# Fitting a helical minibinder to a ferredoxin subunit

The binder covers a patch where acidic side chains lie among small hydrophobic ones, spread over strands and neighbouring loops. This surface belongs to the ferredoxin subunit of 3-phenylpropionate/cinnamic acid dioxygenase from Planctomycetota.

Target sequence: MEGYELVAKESEFEQDGRKEVIVDDVPVLLIKQDGKYYAIEDVCSHDGQPLTDGPIENCQITCPRHGAKFDLATGAALCMPATEGIPTYDIKIEAGEIWLCEN

Starting binder, 92 residues: GRERARLEAILAELRRLRDGLLEFRHDPSVAGEIRAIMRRLRAAAGDSDDPDAREARRLLAEAGGDEAYFRDARYYMEVFELIRDIKRRLAQ

Predicted complex (target, then binder):
Amino acid sequence: MEGYELVAKESEFEQDGRKEVIVDDVPVLLIKQDGKYYAIEDVCSHDGQPLTDGPIENCQITCPRHGAKFDLATGAALCMPATEGIPTYDIKIEAGEIWLCEN
Amino acid sequence: GRERARLEAILAELRRLRDGLLEFRHDPSVAGEIRAIMRRLRAAAGDSDDPDAREARRLLAEAGGDEAYFRDARYYMEVFELIRDIKRRLAQ
């Protein structure tokens, strides 16, 4: 698949969850929430730390250090202290395989 | 050139280091492999005055082979940052 990288199988997400993956040397968090997949750069735009363990509620992830929140679908910063969004990734699912490409 | 080859060697080992650190979170038995990668990274950096070679040496000195750093999220992100910086230079 042109420009996409294989990062996971759908069988790894029989339940909602998250997986740390790497796309073109960038840390990416692949998330399944309420049956839908999201992929965001796994770096808080405020402090440069991982979002990996951040709580997820209402299609939002919260940075565990300073409480910055980001929309999973758009990457938009939703509250202070973050003022910039984070990159998201296009997701294609084919034959049970999950593929990502930078947006 | 010689500088480009050095940067490519450093980048290759940094990618291996990144992969080892990620695996260590699930399988600490890879600690020896991580240390071997670190030795190769040190050799690739050598004593070059290149800023990225210096940063590679700084990262290695910070960890000092200590497994506490193999679990450290900040250390993990510093490896990605150096990978990004070297990739940008190689693309120029």

Nothing here is measured in a laboratory: all structures are computed, and each effect is judged from a model's assessment of the interface.

From binder helix 1, Arg15 and Arg18 form salt bridges with target Asp25, Arg25 pairs with Glu20, and Leu22 rests on Glu20 and Ile22. From helix 5, Ala73, Met77 and Phe80 cover hydrophobic ground, while Ile83 and Lys87 meet the loop carrying target Asp24 and Asp25.

Each round edits the template, meaning the best design so far. Edited residues always belong to the binder, and the residues they contact belong to the target.

## The two contact helices

Round 1 changes Leu22 to Lys, Arg25 to Leu, Met77 to Trp and Phe80 to Gln, with a strongly negative predicted effect. The model cannot place this variant reliably. The edits remove the charge facing Glu20 and alter the cover over Ile22, Val26, Pro27 and Pro50, so no single cause stands out.

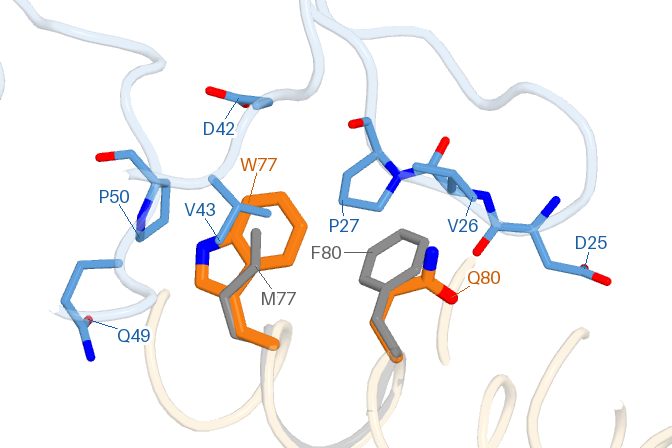
Met77 to Trp and Phe80 to Gln overlaid on the template pose near target Val26, Pro27 and Pro50, with old side chains gray, new ones orange and target residues blue. The close-ups each come from a single predicted structure, whose polar contacts are dashed; only those that persist from model to model count as bonds in the text.

Round 2 combines Asp19 to Glu, Arg74 to Met, Tyr76 to Trp and Ile83 to Phe. The predicted effect is again strongly negative, with no dependable pose. In the template, Asp19 and Tyr76 graze Ile22, Arg74 brushes Gln49, and Ile83 lies against Asp25. Larger rings may crowd these margins, but the edits cannot be separated.

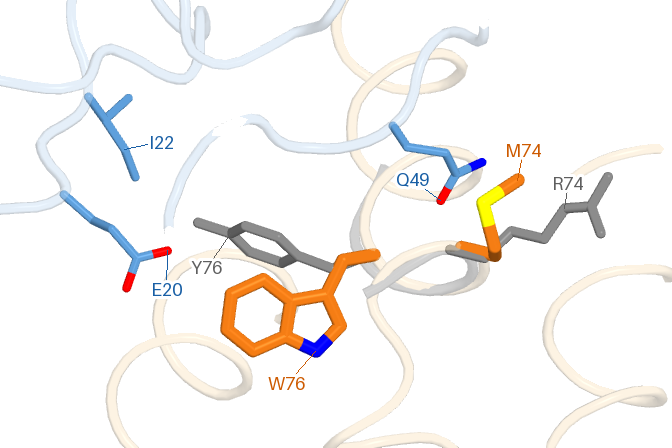
Arg74 to Met and Tyr76 to Trp overlaid near target Glu20, Ile22 and Gln49.

## The strand surface and its acidic neighbours

In round 3, Phe80 to Val has a negative predicted effect. The phenyl ring spans Ile22, Asp25, Val26 and Pro27, whereas the valine variant has no trustworthy placement. Valine is hydrophobic too, but probably too short to cover this surface.

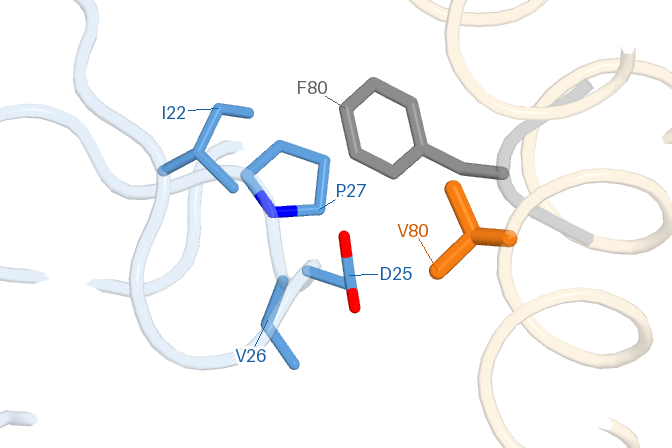
Phe80 to Val beside target Ile22, Asp25, Val26 and Pro27.

Round 4 tries Phe80 to Trp, and the predicted effect is strongly negative. The pose is again uncertain. With both a smaller and a larger side chain faring poorly, the site seems to select for shape as well as hydrophobicity.

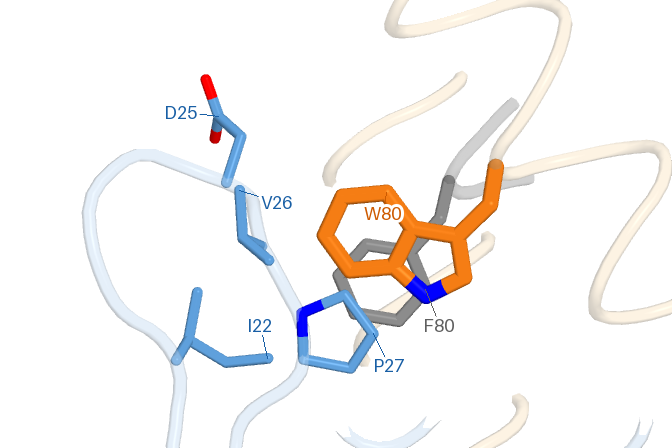
Phe80 to Trp beside target Ile22, Asp25, Val26 and Pro27.

For Leu22 to Ile, in round 5, the predicted effect is negative. Leucine sits against Glu20 and Ile22, and its isomer yields no reliable complex. Isoleucine branches closer to the backbone, which may spoil the fit or suit the helix less well.

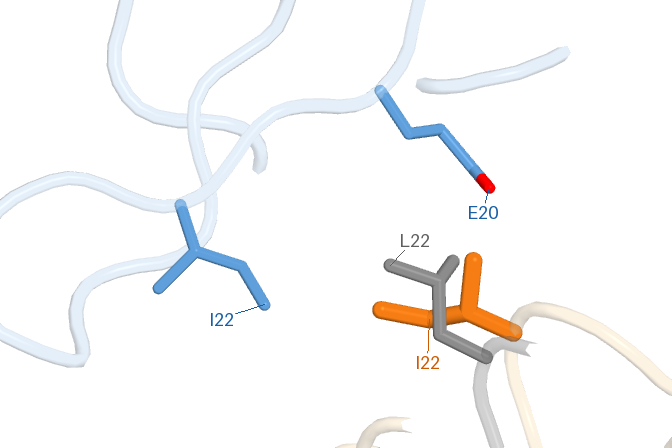
Leu22 to Ile next to target Glu20 and Ile22.

Round 6 changes Arg15 to Tyr, also with a negative predicted effect. The binder's position becomes unclear. Tyrosine can donate a hydrogen bond, but lacks the positive charge needed to replace the salt bridge to Asp25.

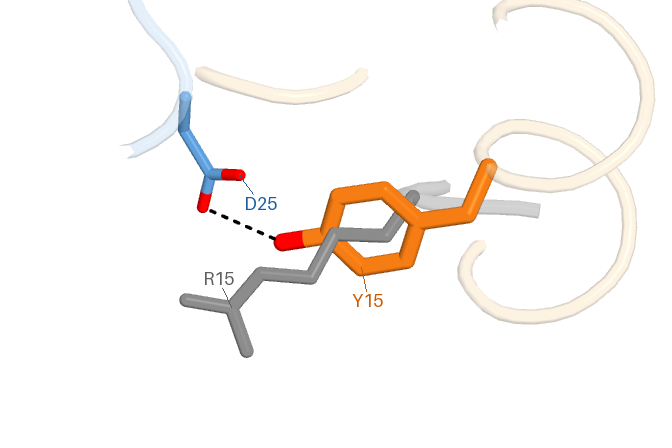
Arg15 to Tyr near target Asp25.

Arg25 to Phe, in round 7, has a strongly negative predicted effect and leaves the pose unresolved. Arginine both lies against Glu20 and pairs with its carboxylate. A phenyl ring offers no such pairing, which plausibly explains the drop.

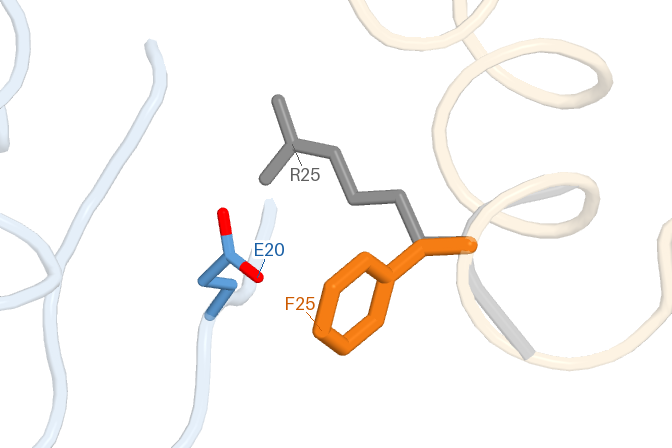
Arg25 to Phe overlaid near target Glu20.

## Along helix 5

Round 8 changes Val79 to Ile, and the predicted effect is positive. Neither side chain keeps steady contact with the target, so the contacts do not explain the gain. The extra carbon may improve packing within the binder, next to Phe80. Ile79 enters the template.

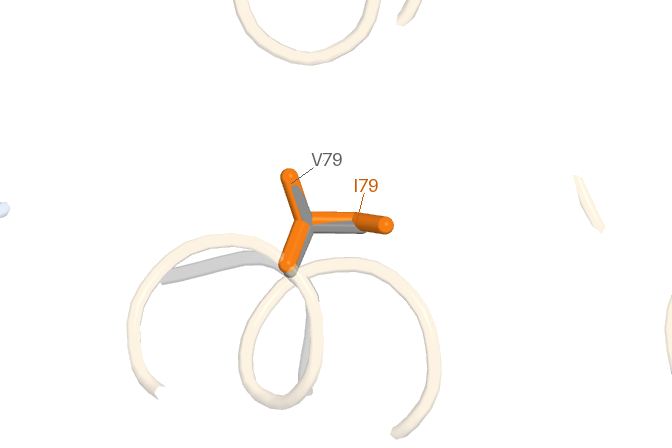
Val79 to Ile, with no target residue close enough to draw.

In round 9, Tyr76 to Gln has a strongly negative predicted effect. Tyrosine only skims Glu20 and Ile22, yet without it the model finds no convincing placement. Its ring may support neighbouring side chains, so light contact need not mean that a residue is dispensable.

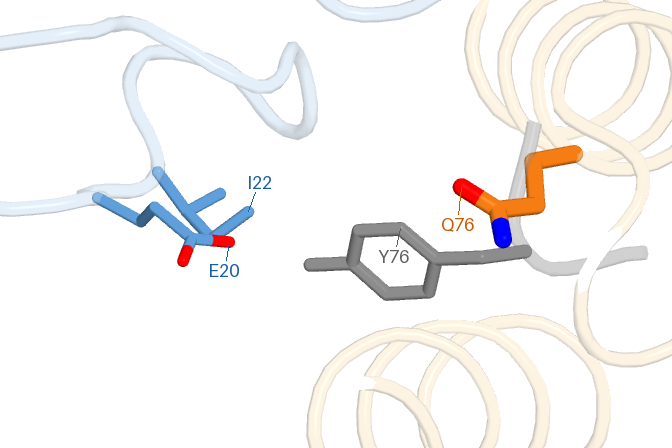
Tyr76 to Gln near target Glu20 and Ile22.

Round 10 takes Ala73 to Val, for a positive predicted effect. Valine keeps alanine's contact with Pro50, and nearby binder Met77 now also reaches Asp42. A somewhat larger nonpolar group probably fits more snugly against the proline ring. The template now carries Val73 and Ile79.

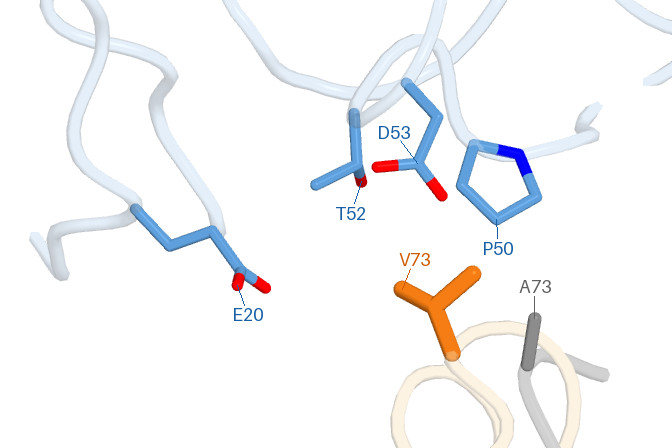
Ala73 to Val near target Pro50, Thr52 and Asp53.

## The contact face and the scaffold behind it

The predicted effect of Arg18 to Gln, in round 11, is strongly negative. Glutamine still touches Ile22, but trades the Asp25 salt bridge for a hydrogen bond to that residue's backbone. Binder Leu22 gains contact with Val21 and Ile22, and Tyr76 with Pro27, while Phe80 loses Ile22. The new contacts apparently cannot make up for the lost charge pair and altered packing.

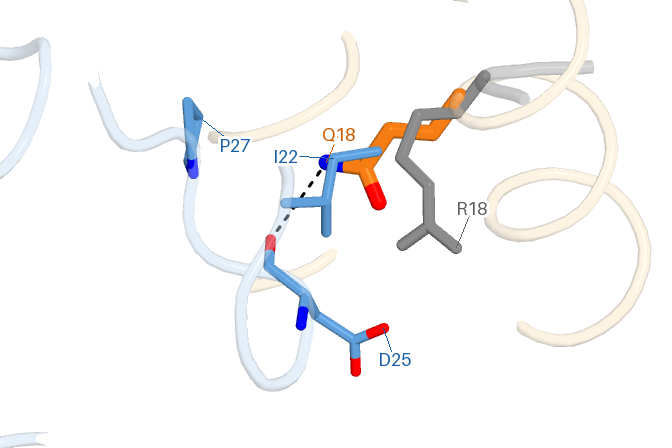
Arg18 to Gln beside target Ile22, Asp25 and Pro27.

Round 12 brings together Leu21 to Ile, Asp52 to Leu, Ile79 to Val and Ile86 to Val. Their predicted effect is strongly negative. None contacts the target steadily before or after, though binder Arg25 stops lying against Glu20. The set undoes the gain at position 79 and may disturb the scaffold, but the contacts say little about why the drop is so large.

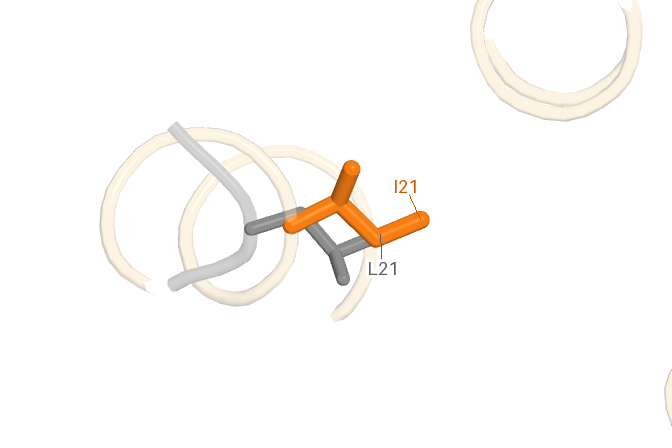
Leu21 to Ile, with no target residue within drawing range.

In round 13, Leu22 to Trp, Met77 to Phe, Phe80 to Leu and Lys87 to Arg together have a strongly negative predicted effect. No reliable pose emerges. The set changes the cover over Glu20, Pro27 and Pro50 and replaces the lysine bridging Asp24 and Asp25. Losing Phe80 is a reasonable suspect, although no edit is isolated.

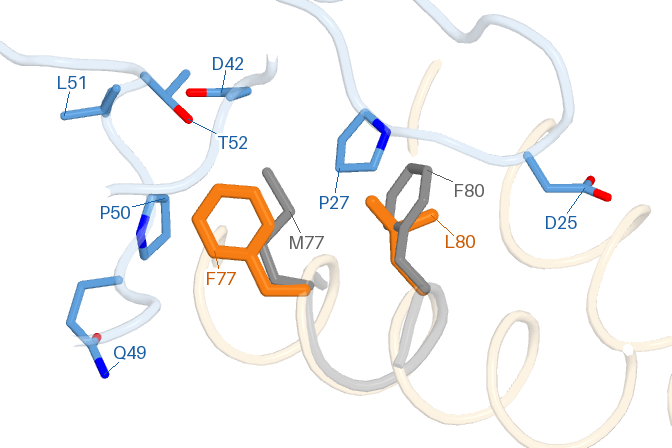
Met77 to Phe and Phe80 to Leu overlaid near target Asp25, Pro27, Asp42 and Pro50.

Round 14 changes Ala53 to Val, and the predicted effect is neutral. This helix 3 position has no steady target contact with either side chain. Binder Lys87 loses its hydrogen bond to the Asp24 backbone at no evident cost. The template keeps alanine.

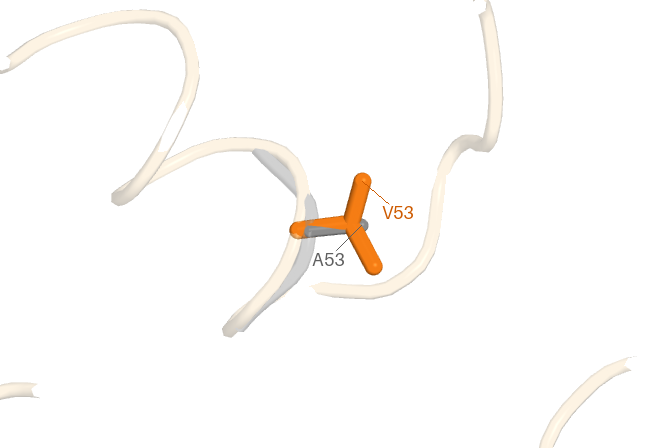
Ala53 to Val, with no target residue near enough to show.

## From target Glu20 across to Pro50

Round 15 tests Leu22 to Lys alone, with a negative predicted effect. Leucine's packing on Glu20 gives way to a hydrogen bond with its backbone, without a salt bridge, and binder Arg25 no longer rests against Glu20. A nearby acid thus does not guarantee a good site for a positive charge. Considering the isoleucine result too, leucine's particular nonpolar shape seems to matter.

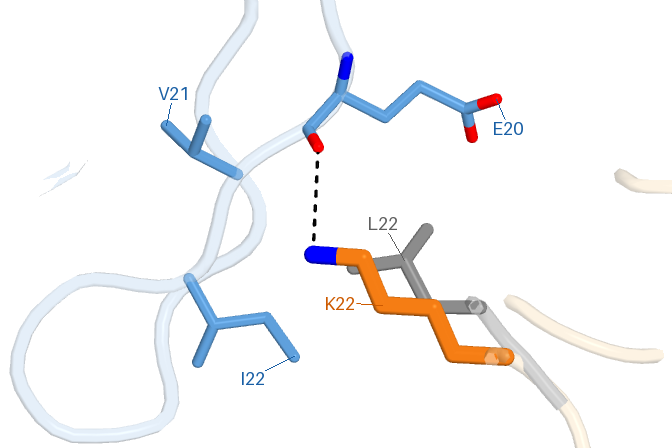
Leu22 to Lys beside target Glu20, Val21 and Ile22.

Arg18 to Leu, Leu22 to Ile, Arg74 to Trp and Phe80 to Gln make up round 16, whose predicted effect is strongly negative. The model cannot settle on a placement. A charge partner for Asp25 and the ring over Val26 and Pro27 both disappear, and Arg74, by now resting on Pro50, is replaced. Leu22 to Ile was already unfavorable alone, but each edit's share here is unknown.

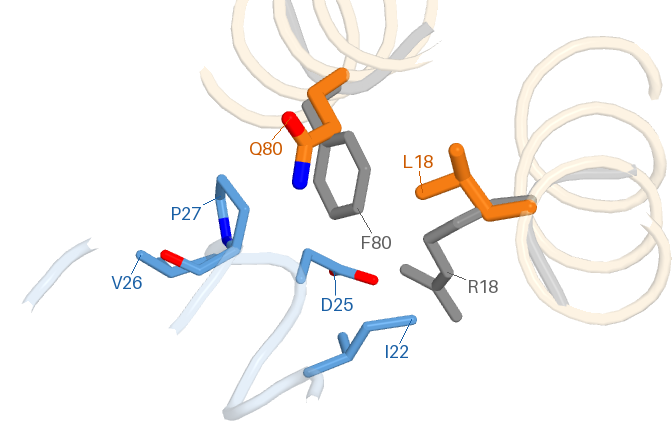
Phe80 to Gln and Arg18 to Leu overlaid near target Ile22, Asp25, Val26 and Pro27.

Round 17 changes Arg25 to Leu, and the predicted effect is strongly negative. Leucine makes no lasting target contact, and the binder shifts. Leu22 leaves Glu20, while Met77 moves off Pro27 and Asp42 and picks up Val43. Together with the phenylalanine result, this suggests that the Glu20 salt bridge helps hold the whole binder in register.

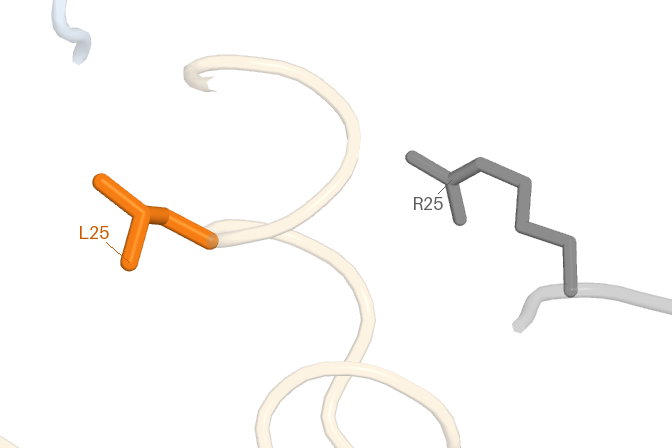
Arg25 to Leu with the earlier binder overlaid on the new pose, and no target residue close enough to draw.

Round 18 combines Gly1 to Ser, Arg2 to Pro, Ala53 to Val and Met77 to Phe, and the predicted effect is positive. Phe77 keeps methionine's contacts with Pro27, Asp42 and Pro50 and adds Val43, as might suit a broad ring among prolines. Binder Leu22 regains Ile22, while Lys87 loses its hydrogen bond to the Asp24 backbone.

Phe77 is a plausible contributor, since the other edited positions make no steady target contact and Val53 alone was neutral. It is never tested alone, however, and also appeared in round 13. All four edits are carried forward.

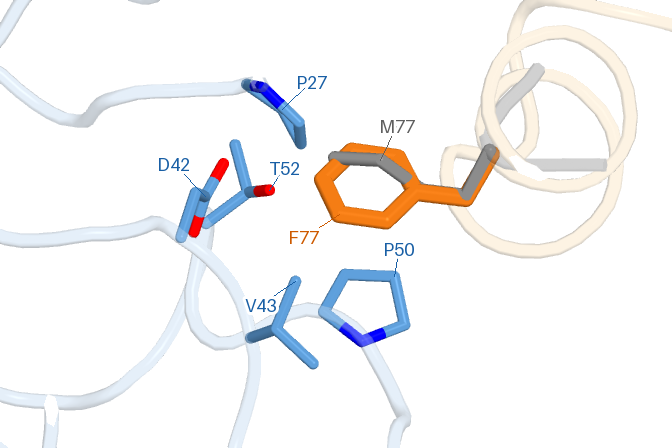
Met77 to Phe among target Pro27, Asp42, Val43 and Pro50.

## What this target wants

The best design overall comes from round 18 and differs from the start by Ser1, Pro2, Val53, Val73, Phe77 and Ile79. Its modelled interface is confident, and the cumulative predicted effect is strongly positive.

Final binder: SPERARLEAILAELRRLRDGLLEFRHDPSVAGEIRAIMRRLRAAAGDSDDPDVREARRLLAEAGGDEAYFRDVRYYFEIFELIRDIKRRLAQ

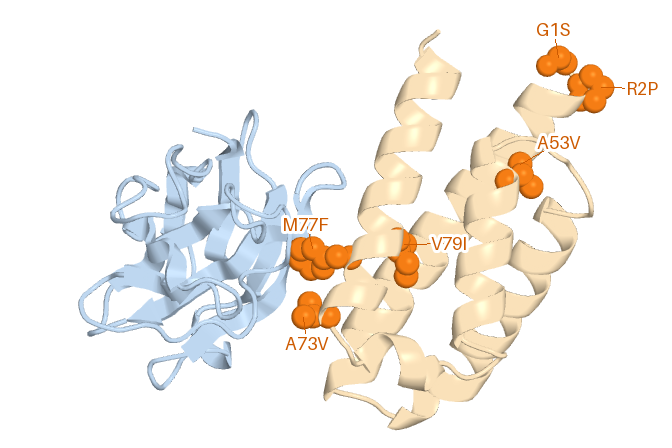
The whole final complex, with the target pale blue, the binder pale orange and side chains that differ from the start as orange spheres.

The predictions favor positive charges facing the target's acids: binder Arg15 and Arg18 at Asp25, and Arg25 at Glu20. Lys87 also pairs with Asp25 and Ile83 rests against it, though neither is tested alone.

Between and beside these charges, they favor closely fitted nonpolar side chains: Leu22 on Glu20 and Ile22, Phe80 across Ile22, Val26 and Pro27, and Val73 on Pro50 and Thr52. Phe77, between Pro27 and Pro50, is part of the best combination. Tyr76 at the margin and Ile79 behind the interface also appear worth keeping.

The predictions argue against neutral replacements for the salt-bridging arginines, a smaller or larger residue at position 80, isoleucine or lysine at position 22, and glutamine in place of Tyr76.